The target is a NifU family protein from a Chlorobiota bacterium, possibly a single domain of it. The site is a mostly helical surface with an adjoining loop and strand, and the binder is an antibody Fv.

Target sequence: MNNDNVIERIQSILSQIRPTLKKDGGDIEFVRYEEDIGVVEVRFLGQCAQCPMQLMTLRAGVERWLLAGIPSLKRIEAVR

Starting Fv: VH: EVQLVESGGGLVQPGGSLRLSCAASGFTLRNTPMSWVRQAPGKGLEWVATIMTDDDDKYYLDSVKGRFTISRDSSKNTLYLQMNSLRAEDTAVYYCAPGTSREDDYWGQGTLVTVSS VL: DIQMTQSPSSLSASVGDRVTITCKASQNILELLAWYQQKPGKAPKTLIYLASNLQTGVPSRFSGSGSGTDFTLTISSLQPEDFATYFCLQELSGSPTFGQGTKVEIK

Predicted structure:
């Protein structure tokens, strides 16, 4: 799978989970894909101020989906 | 070949502590989501804890939160479950498993924890 | 908590039968569902991930379908080695949840 296809797959997964994140006051954006080391950088937006239990639990779902759906990914990094 | 081997189970009294270990070979635990899953005798599967790609990103079953701690030592390629304040309901076979279901995942053989007076 | 309800809890079938097991989630879990097989005294084995992707080494008579809240595992022609207990698992939340299991027995 070439680099453009991987990025399209990442964006497809993110677009599918975005409505669920928005229900809990969050969002997510793609930052970059570092092909050489298999890392995708994303930025999580929004939050519960003191105890973002639901949003934090959905972060795990995003990581699981990306890792399972894109074999070339080694890890996901949340950037600021 | 990928292999996960659990150890550290045994008989313990209520209120006691145990530390389970899961030695991994054939892949590196560094930045790999990992879980502990348990099964009480004659019962179904129950997820217990997950550590994600970031070591600080941990999730627990509500009934074990505050009592159990998942961790890993990347230098030893070993996952741990520290279990404190054990209760009879924690009696189960504990499995080490990948933290996400994906191609070529594997589970360990399990280690039995029995909590009984 | 996202609850997973499997149906049936058990079934009896003969070799060669088509077997269908369903899993219903208490809320939308998108496609983040996996299916596992467990034989007595053994660790579970992954069959399906992301609702429909067949795990490496799993026979093609196994298939998974569904998204959202309703999911199905199908065994197109049951074989002697398929008599086992089957579990679904949702993986959307940080706290994954198993269904209660479905025991497939010899008729």
């Amino acid at each position: 799978m070439n680099n453009d296809n991987v990025i399209e797959r990442i964006q497809s997964i993110l677009s599918q989970i975005r409505p669920t994140l928005k229900k809990d006051g969050g969002d997510i954006e793609f930052v970059r894909y570092e092909e050489d080391i298999g890392v995708v950088e994303v930025r999580f937006l929004g939050q519960c101020a003191q105890c973002p239990m639901q949003l934090m639990t959905l972060r795990a779902g995003v990581e699981r989906w990306l890792l399972a759906g894109i074999p070339s990914l080694k890890r996901i990094e949340a950037v600021r | 070949e990928v292999q996960l081997v659990e150890s550290g189970g045994g008989l313990v009294q209520p209120g006691g502590s145990l530390r389970l270990s899961c030695a991994a070979s054939g892949f590196t635990l560094r930045n790999t989501p990992m879980s502990w899953v348990r099964q009480a005798p004659g019962k179904g599967l129950e997820w217990v804890a997950t550590i994600m790609t970031d070591d600080d990103d941990k999730y627990y079953l509500d009934s074990v939160k505050g009592r159990f701690t998942i961790s890993r030592d990347s230098s030893k390629n070993t996952l741990y479950l520290q279990m404190n304040s054990l209760r009879a309901e924690d009696t189960a076979v504990y499995y080490c498993a990948p933290g996400t279901s994906r191609e070529d995942d594997y589970w360990g053989q399990g280690t039995l924890v029995t909590v009984s007076s | 908590d996202i609850q997973m309800t499997q149906s049936p809890s058990s079934l009896s079938a003969s070799v060669g039968d088509r077997v269908t097991i369903t899993c219903k989630a208490s809320q939308n879990i998108l496609e983040l569902l996996a299916w596992y097989q467990q034989k007595p005294g053994k660790a579970p084995k992954t069959l399906i991930y992301l609702a429909s992707n067949l795990q490496t080494g799993v026979p093609s008579r196994f298939s998974g379908s569904g998204s959202g809240t309703d999911f199905t595992l199908t065994i197109s022609s049951l074989q002697p080695e398929d008599f086992a207990t089957y579990f679904c698992l949702q993986e959307l939340s940080g706290s994954p949840t198993f269904g209660q299991g479905t025991k497939v027995e010899i008729k």

Every structure and binding outcome here comes from prediction, and nothing has been measured. Numbering is sequential along each chain, and residues without a heavy-chain or light-chain label belong to the target. Each round is built on, and compared with, the best design so far, called the template.

In the first round, heavy-chain T32Y+T100I behaves as a severely compromised binder in the prediction. Heavy-chain T100, in CDR-H3, lies against R64 and L67 and hydrogen-bonds to the R64 backbone. Isoleucine keeps none of this, and the pose moves. Heavy-chain position 32 makes no stable contact either way, but its tyrosine could still share the blame.

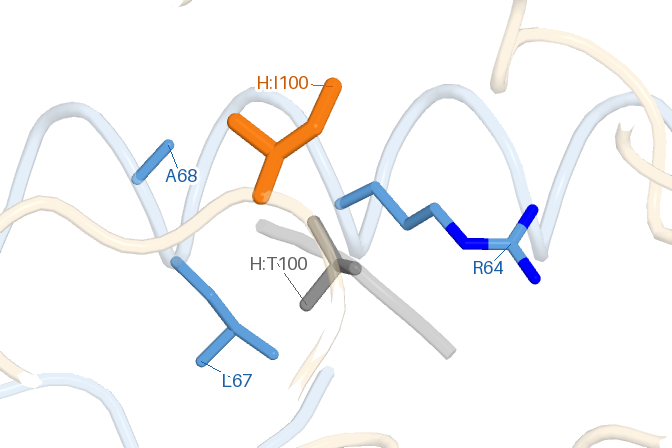
Heavy-chain T100I beside R64, L67 and A68, with the old side chain gray, the new one orange and target residues blue. These views use one predicted model apiece and draw its polar contacts as dashes; the text counts only contacts that most of the models share.

Computationally, the Fv carrying heavy-chain T100V binds more favorably than the template. Valine gives up the hydrogen bond but still rests on R64 and L67. It has threonine's shape without the hydroxyl, which probably suits the aliphatic parts of those residues. The gain comes despite lost backbone hydrogen bonds from heavy-chain R102 and light-chain L92. This becomes the template.

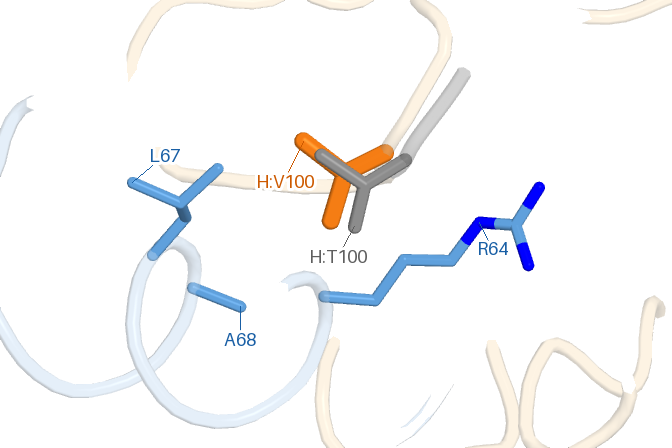
Heavy-chain T100V with target R64, L67 and A68.

Modeling suggests that with light-chain L92F+G94A, the binder loses affinity. In CDR-L3, the leucine only grazes T57 and G61, and phenylalanine does no more with T20 and G61. Alanine settles against T57, which the glycine merely brushes. These contacts don't explain the loss, though the loop may need glycine's flexibility.

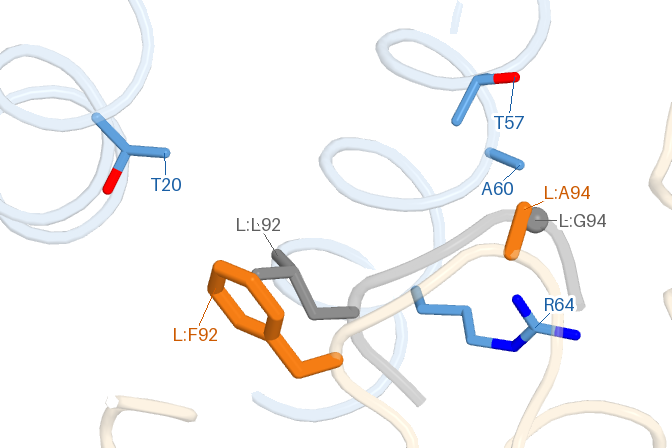
Light-chain L92F+G94A near target T20, T57, A60 and R64.

For light-chain L50F+S93F, predicted affinity is far below the template's. Light-chain L50, in CDR-L2, normally sits against W65 and A68, while the backbone of light-chain S93 hydrogen-bonds to R64. The variant yields no reliable pose, so crowding by either ring is only a guess.

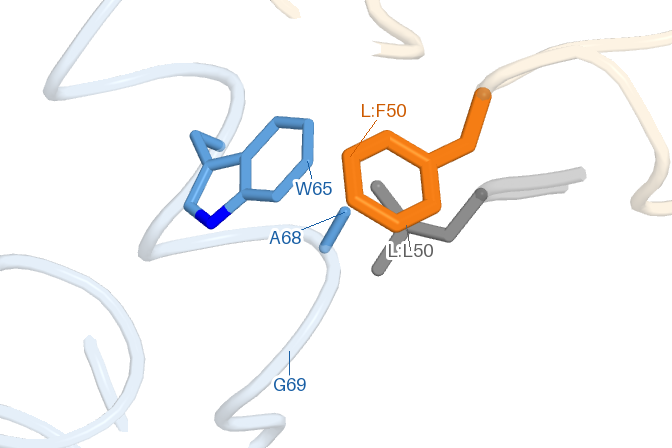
Light-chain L50F with target W65, A68 and G69.

The computed verdict on heavy-chain S101D + light-chain Y49W is strongly affinity-reducing. The original CDR-H3 serine and framework tyrosine both just skim A68. A new charge or a larger ring may be awkward beside that small nonpolar residue, but the complex is too uncertain to tell.

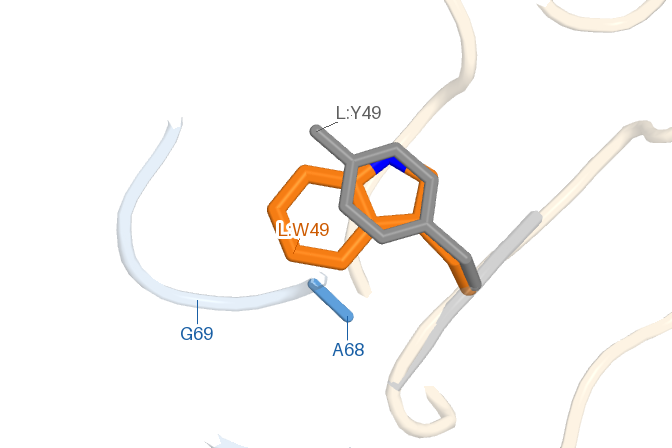
Light-chain Y49W, laid onto the earlier design's pose, near target A68 and G69.

Heavy-chain V100I + light-chain G94W models as a much poorer binder. The substitutions enlarge the valine touching R64 and L67 and the glycine skirting T57, A60 and R64, and no dependable pose results. Isoleucine at heavy-chain 100 has again appeared in a losing pair, though the tryptophan is an equally plausible culprit.

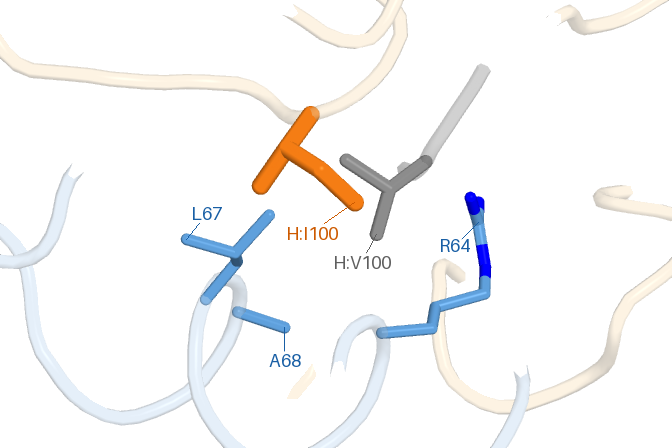
Heavy-chain V100I beside target R64, L67 and A68.

In the calculation, heavy-chain Y59W + light-chain S93D binds far less favorably than the template. The CDR-H2 tyrosine covers M56 and A60 and hydrogen-bonds to the M56 backbone. Tryptophan loses that bond and adds contact with T57, while aspartate preserves the serine's backbone bond to R64. Light-chain E31 also loses its hydrogen bond to W65 and light-chain E91 its packing with R64, so the disturbance seems to spread.

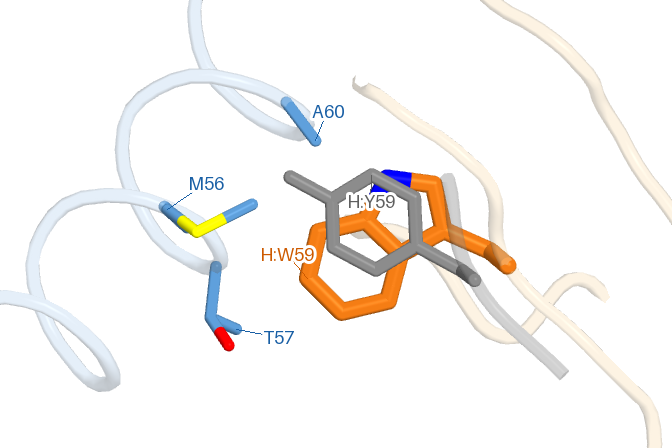
Heavy-chain Y59W with target M56, T57 and A60.

With heavy-chain M52L+Y59S, the binder is predicted to lose much of its affinity. The CDR-H2 methionine reaches across A60, E63 and R64, whereas leucine meets M56 and A60. Serine hardly reaches M56, and light-chain E31 lets go of W65. Both shorter side chains leave parts of the helix less covered, a likely cost.

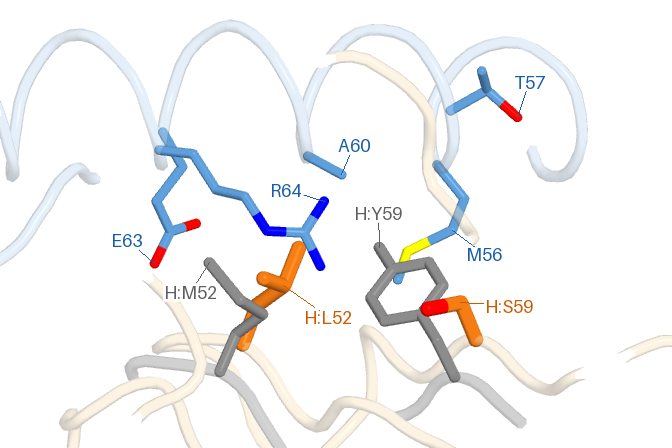
Heavy-chain M52L+Y59S with target M56, T57, A60, E63 and R64.

The modeled affinity of light-chain E91W+G94L is much lower than the template's. Tryptophan retains the glutamate's contact with R64 and adds a backbone hydrogen bond, leucine presses on T57 and A60, and heavy-chain R102 gains hydrogen bonds. However, heavy-chain Y59 loses its packing on M56 and light-chain L30 on I17. Removing an acid near R64 or overfilling CDR-L3 might outweigh the new contacts.

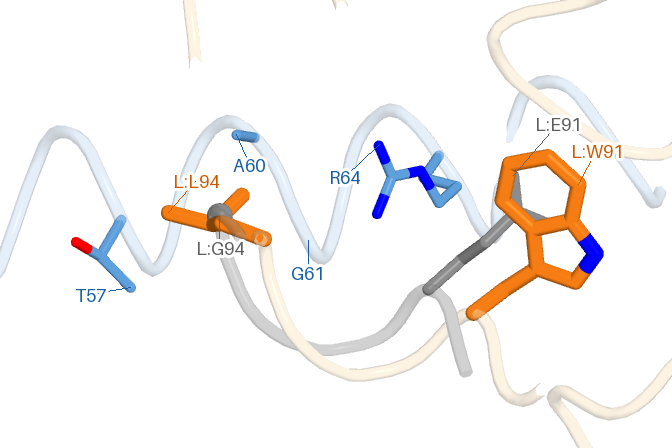
Light-chain E91W+G94L near target T57, A60, G61 and R64.

Heavy-chain V100Y + light-chain L30Q comes out of the prediction as strongly affinity-reducing. A large ring replaces the valine against R64 and L67, and a polar amide replaces the CDR-L1 leucine against I17 and W65. Either could spoil a nonpolar fit, but there is no trustworthy pose to inspect.

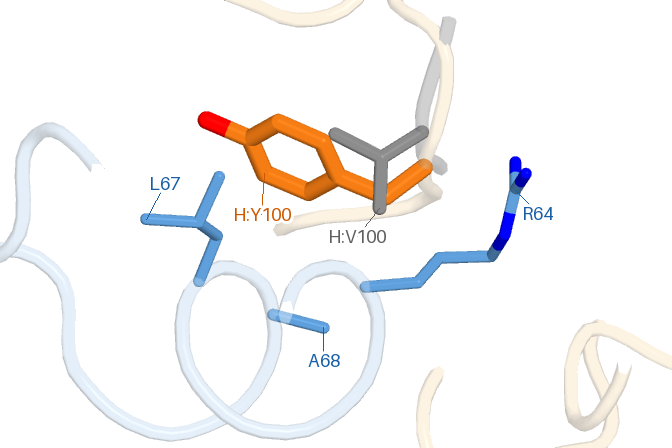
Heavy-chain V100Y with target R64, L67 and A68.

Heavy-chain V100Y + light-chain E31L is predicted to be a badly weakened binder. Tyrosine keeps the valine's partners and adds A68, while leucine stays on W65 without the glutamate's hydrogen bond. Heavy-chain T53 loses packing with E63, and light-chain E91 with R64. The ring may be displacing its neighbors, though it is never tested alone.

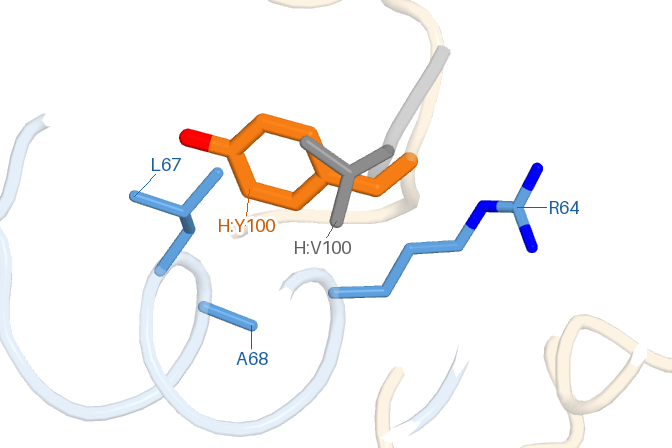
Heavy-chain V100Y, here from the pairing with light-chain E31L, beside target R64, L67 and A68.

Computationally, heavy-chain Y59F + light-chain E31I binds more favorably than the template. Phenylalanine drops the hydrogen bond to M56 and spreads over M56, T57 and A60. Isoleucine likewise gives up a hydrogen bond while staying against W65. Meanwhile, heavy-chain D57 exchanges an unfavorable approach to E63 for a salt bridge with R59. Nonpolar packing and better charge pairing may both help, and the credit can't be divided. Both substitutions enter the template.

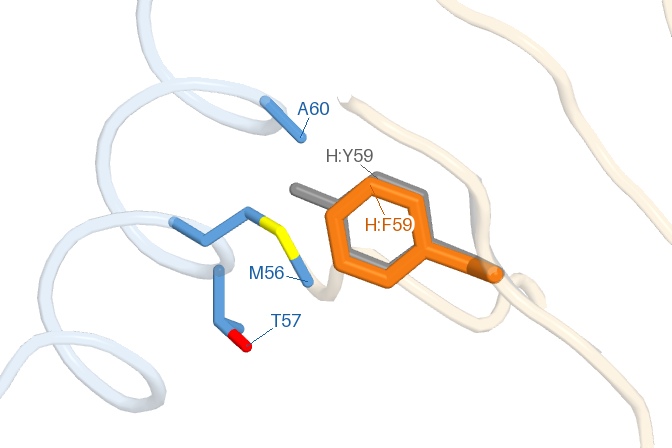
Heavy-chain Y59F with target M56, T57 and A60.

Modeling suggests a large loss of affinity with heavy-chain M52I + light-chain L50M. A branched residue replaces the methionine spanning A60, E63 and R64, and a flexible one replaces the leucine on W65 and A68. No convincing pose emerges, which hints that shape matters as well as hydrophobicity at one or both positions.

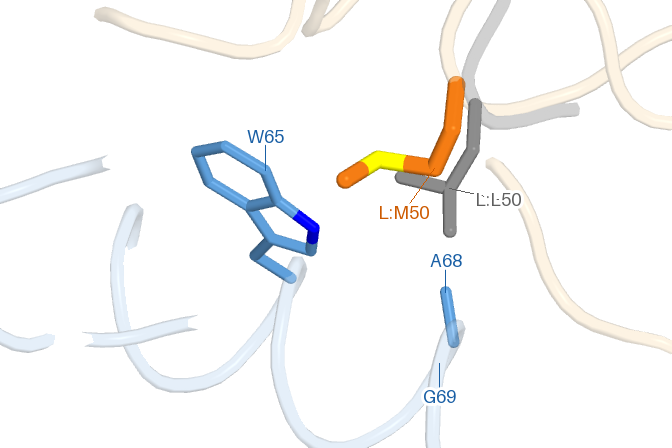
Light-chain L50M, laid onto the earlier design's pose, near target W65, A68 and G69.

For heavy-chain D54R + light-chain P96E, predicted affinity is higher than the template's. The CDR-L3 proline simply leans on R64, and glutamate keeps that contact while adding a salt bridge. In CDR-H2, the aspartate has no stable partner, whereas arginine lies against R59 despite their like charges. The salt bridge is the more obvious explanation, but neither substitution is isolated. Both are carried forward.

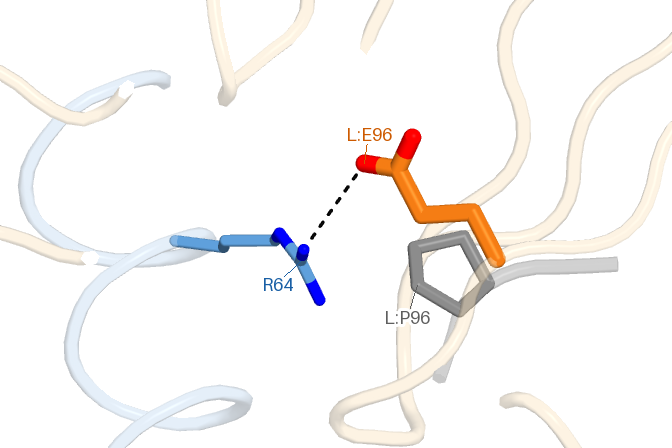
Light-chain P96E beside target R64.

The computed call on heavy-chain T53S+F59Y is affinity-reducing. Serine keeps the threonine's hydrogen bond to E63 and contact with R75 but no longer packs against E63. Tyrosine regains its bond to the M56 backbone and loses T57. Heavy-chain D57 also leaves its salt bridge with R59 and sits near E63 again. That reversal suggests phenylalanine supports the better charge arrangement, although the serine may contribute to the loss.

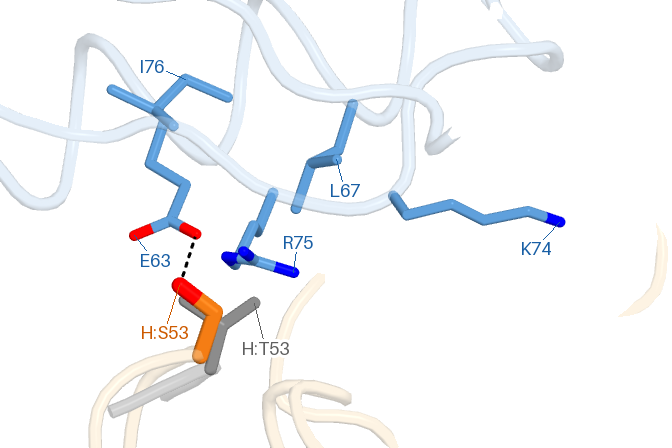
Heavy-chain T53S with target E63, L67, K74, R75 and I76.

Heavy-chain F59Q + light-chain L30R behaves as a far weaker binder in the model. Glutamine only brushes M56 and T57, where the ring covered both along with A60. Arginine abandons the leucine's contact with W65 for a hydrogen bond to the Q16 backbone. The pose shifts and the salt bridge to R59 disappears, plausibly because nonpolar supports have been removed from both chains.

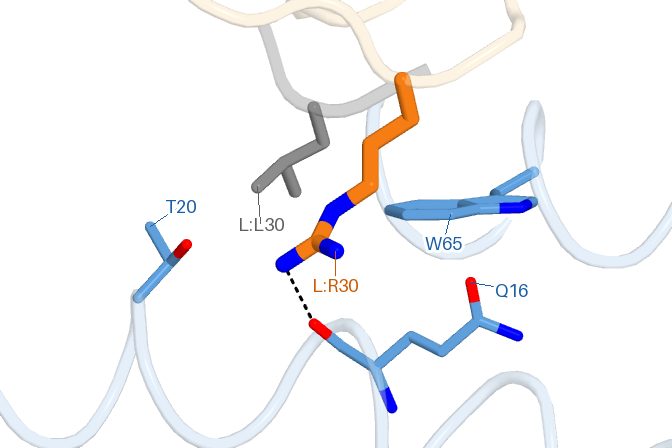
Light-chain L30R near target Q16, T20 and W65.

On its own, light-chain L50F is computed to bind less favorably than the template. The ring keeps the leucine's contacts with W65 and A68 and extends to G69. However, light-chain Y49 loses A68 and light-chain E91 loses its hold on R64, even as heavy-chain T50 gains a hydrogen bond there. The extra bulk apparently unsettles the surrounding fit.

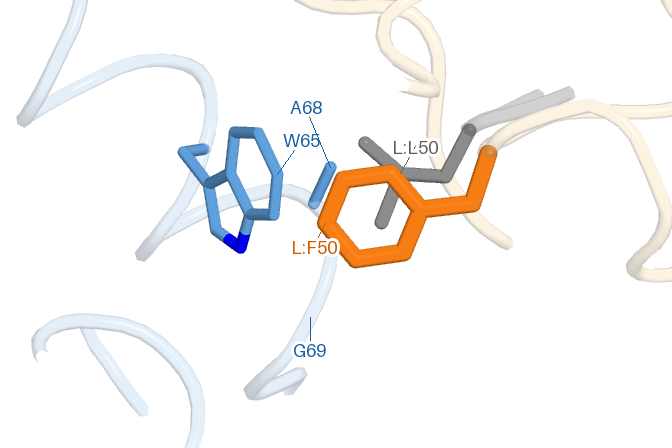
Light-chain L50F as a single substitution, with target W65, A68 and G69.

The best design overall therefore carries heavy-chain D54R+Y59F+T100V and light-chain E31I+P96E. It is predicted to bind far better than the starting Fv, with a confidently modeled interface.

Final Fv: VH: EVQLVESGGGLVQPGGSLRLSCAASGFTLRNTPMSWVRQAPGKGLEWVATIMTRDDDKFYLDSVKGRFTISRDSSKNTLYLQMNSLRAEDTAVYYCAPGVSREDDYWGQGTLVTVSS VL: DIQMTQSPSSLSASVGDRVTITCKASQNILILLAWYQQKPGKAPKTLIYLASNLQTGVPSRFSGSGSGTDFTLTISSLQPEDFATYFCLQELSGSETFGQGTKVEIK

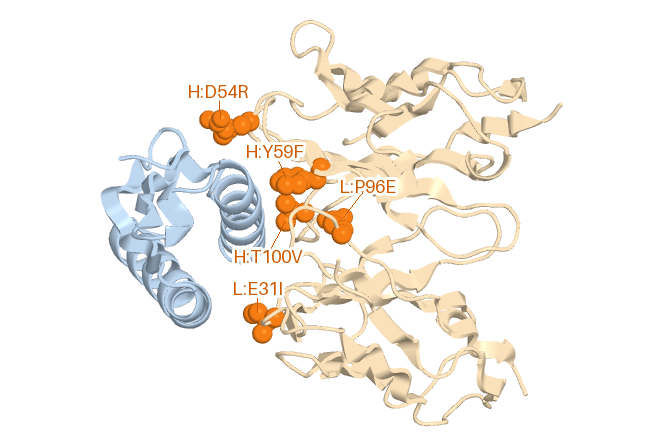
The final complex, with the target pale blue, the binder pale orange and side chains that differ from the start as orange spheres.

The predictions favor a binder that surrounds R64 and covers the nonpolar surface on either side of it. R64 takes an acid at light-chain 96, backbone hydrogen bonds from heavy-chain G99 and light-chain E91, S93 and G94, and packing from heavy-chain M52 and a compact valine at heavy-chain 100. That valine is the only gain shown by a single substitution.

Around W65 and A68, the models prefer aliphatic side chains, with leucine at light-chain 30, 32 and 50 and isoleucine at light-chain 31. The M56, T57 and A60 patch appears best served by phenylalanine at heavy-chain 59, with heavy-chain D57 pairing with R59 and heavy-chain T53 bonding to E63.

The predictions argue against phenylalanine at light-chain 50. More tentatively, since these were tried only in pairs, they disfavor anything larger than valine at heavy-chain 100 or glycine at light-chain 94, replacing heavy-chain M52, and polar side chains at heavy-chain 59 or light-chain 30. On this target, extra contacts seem to help only when the neighboring fit survives.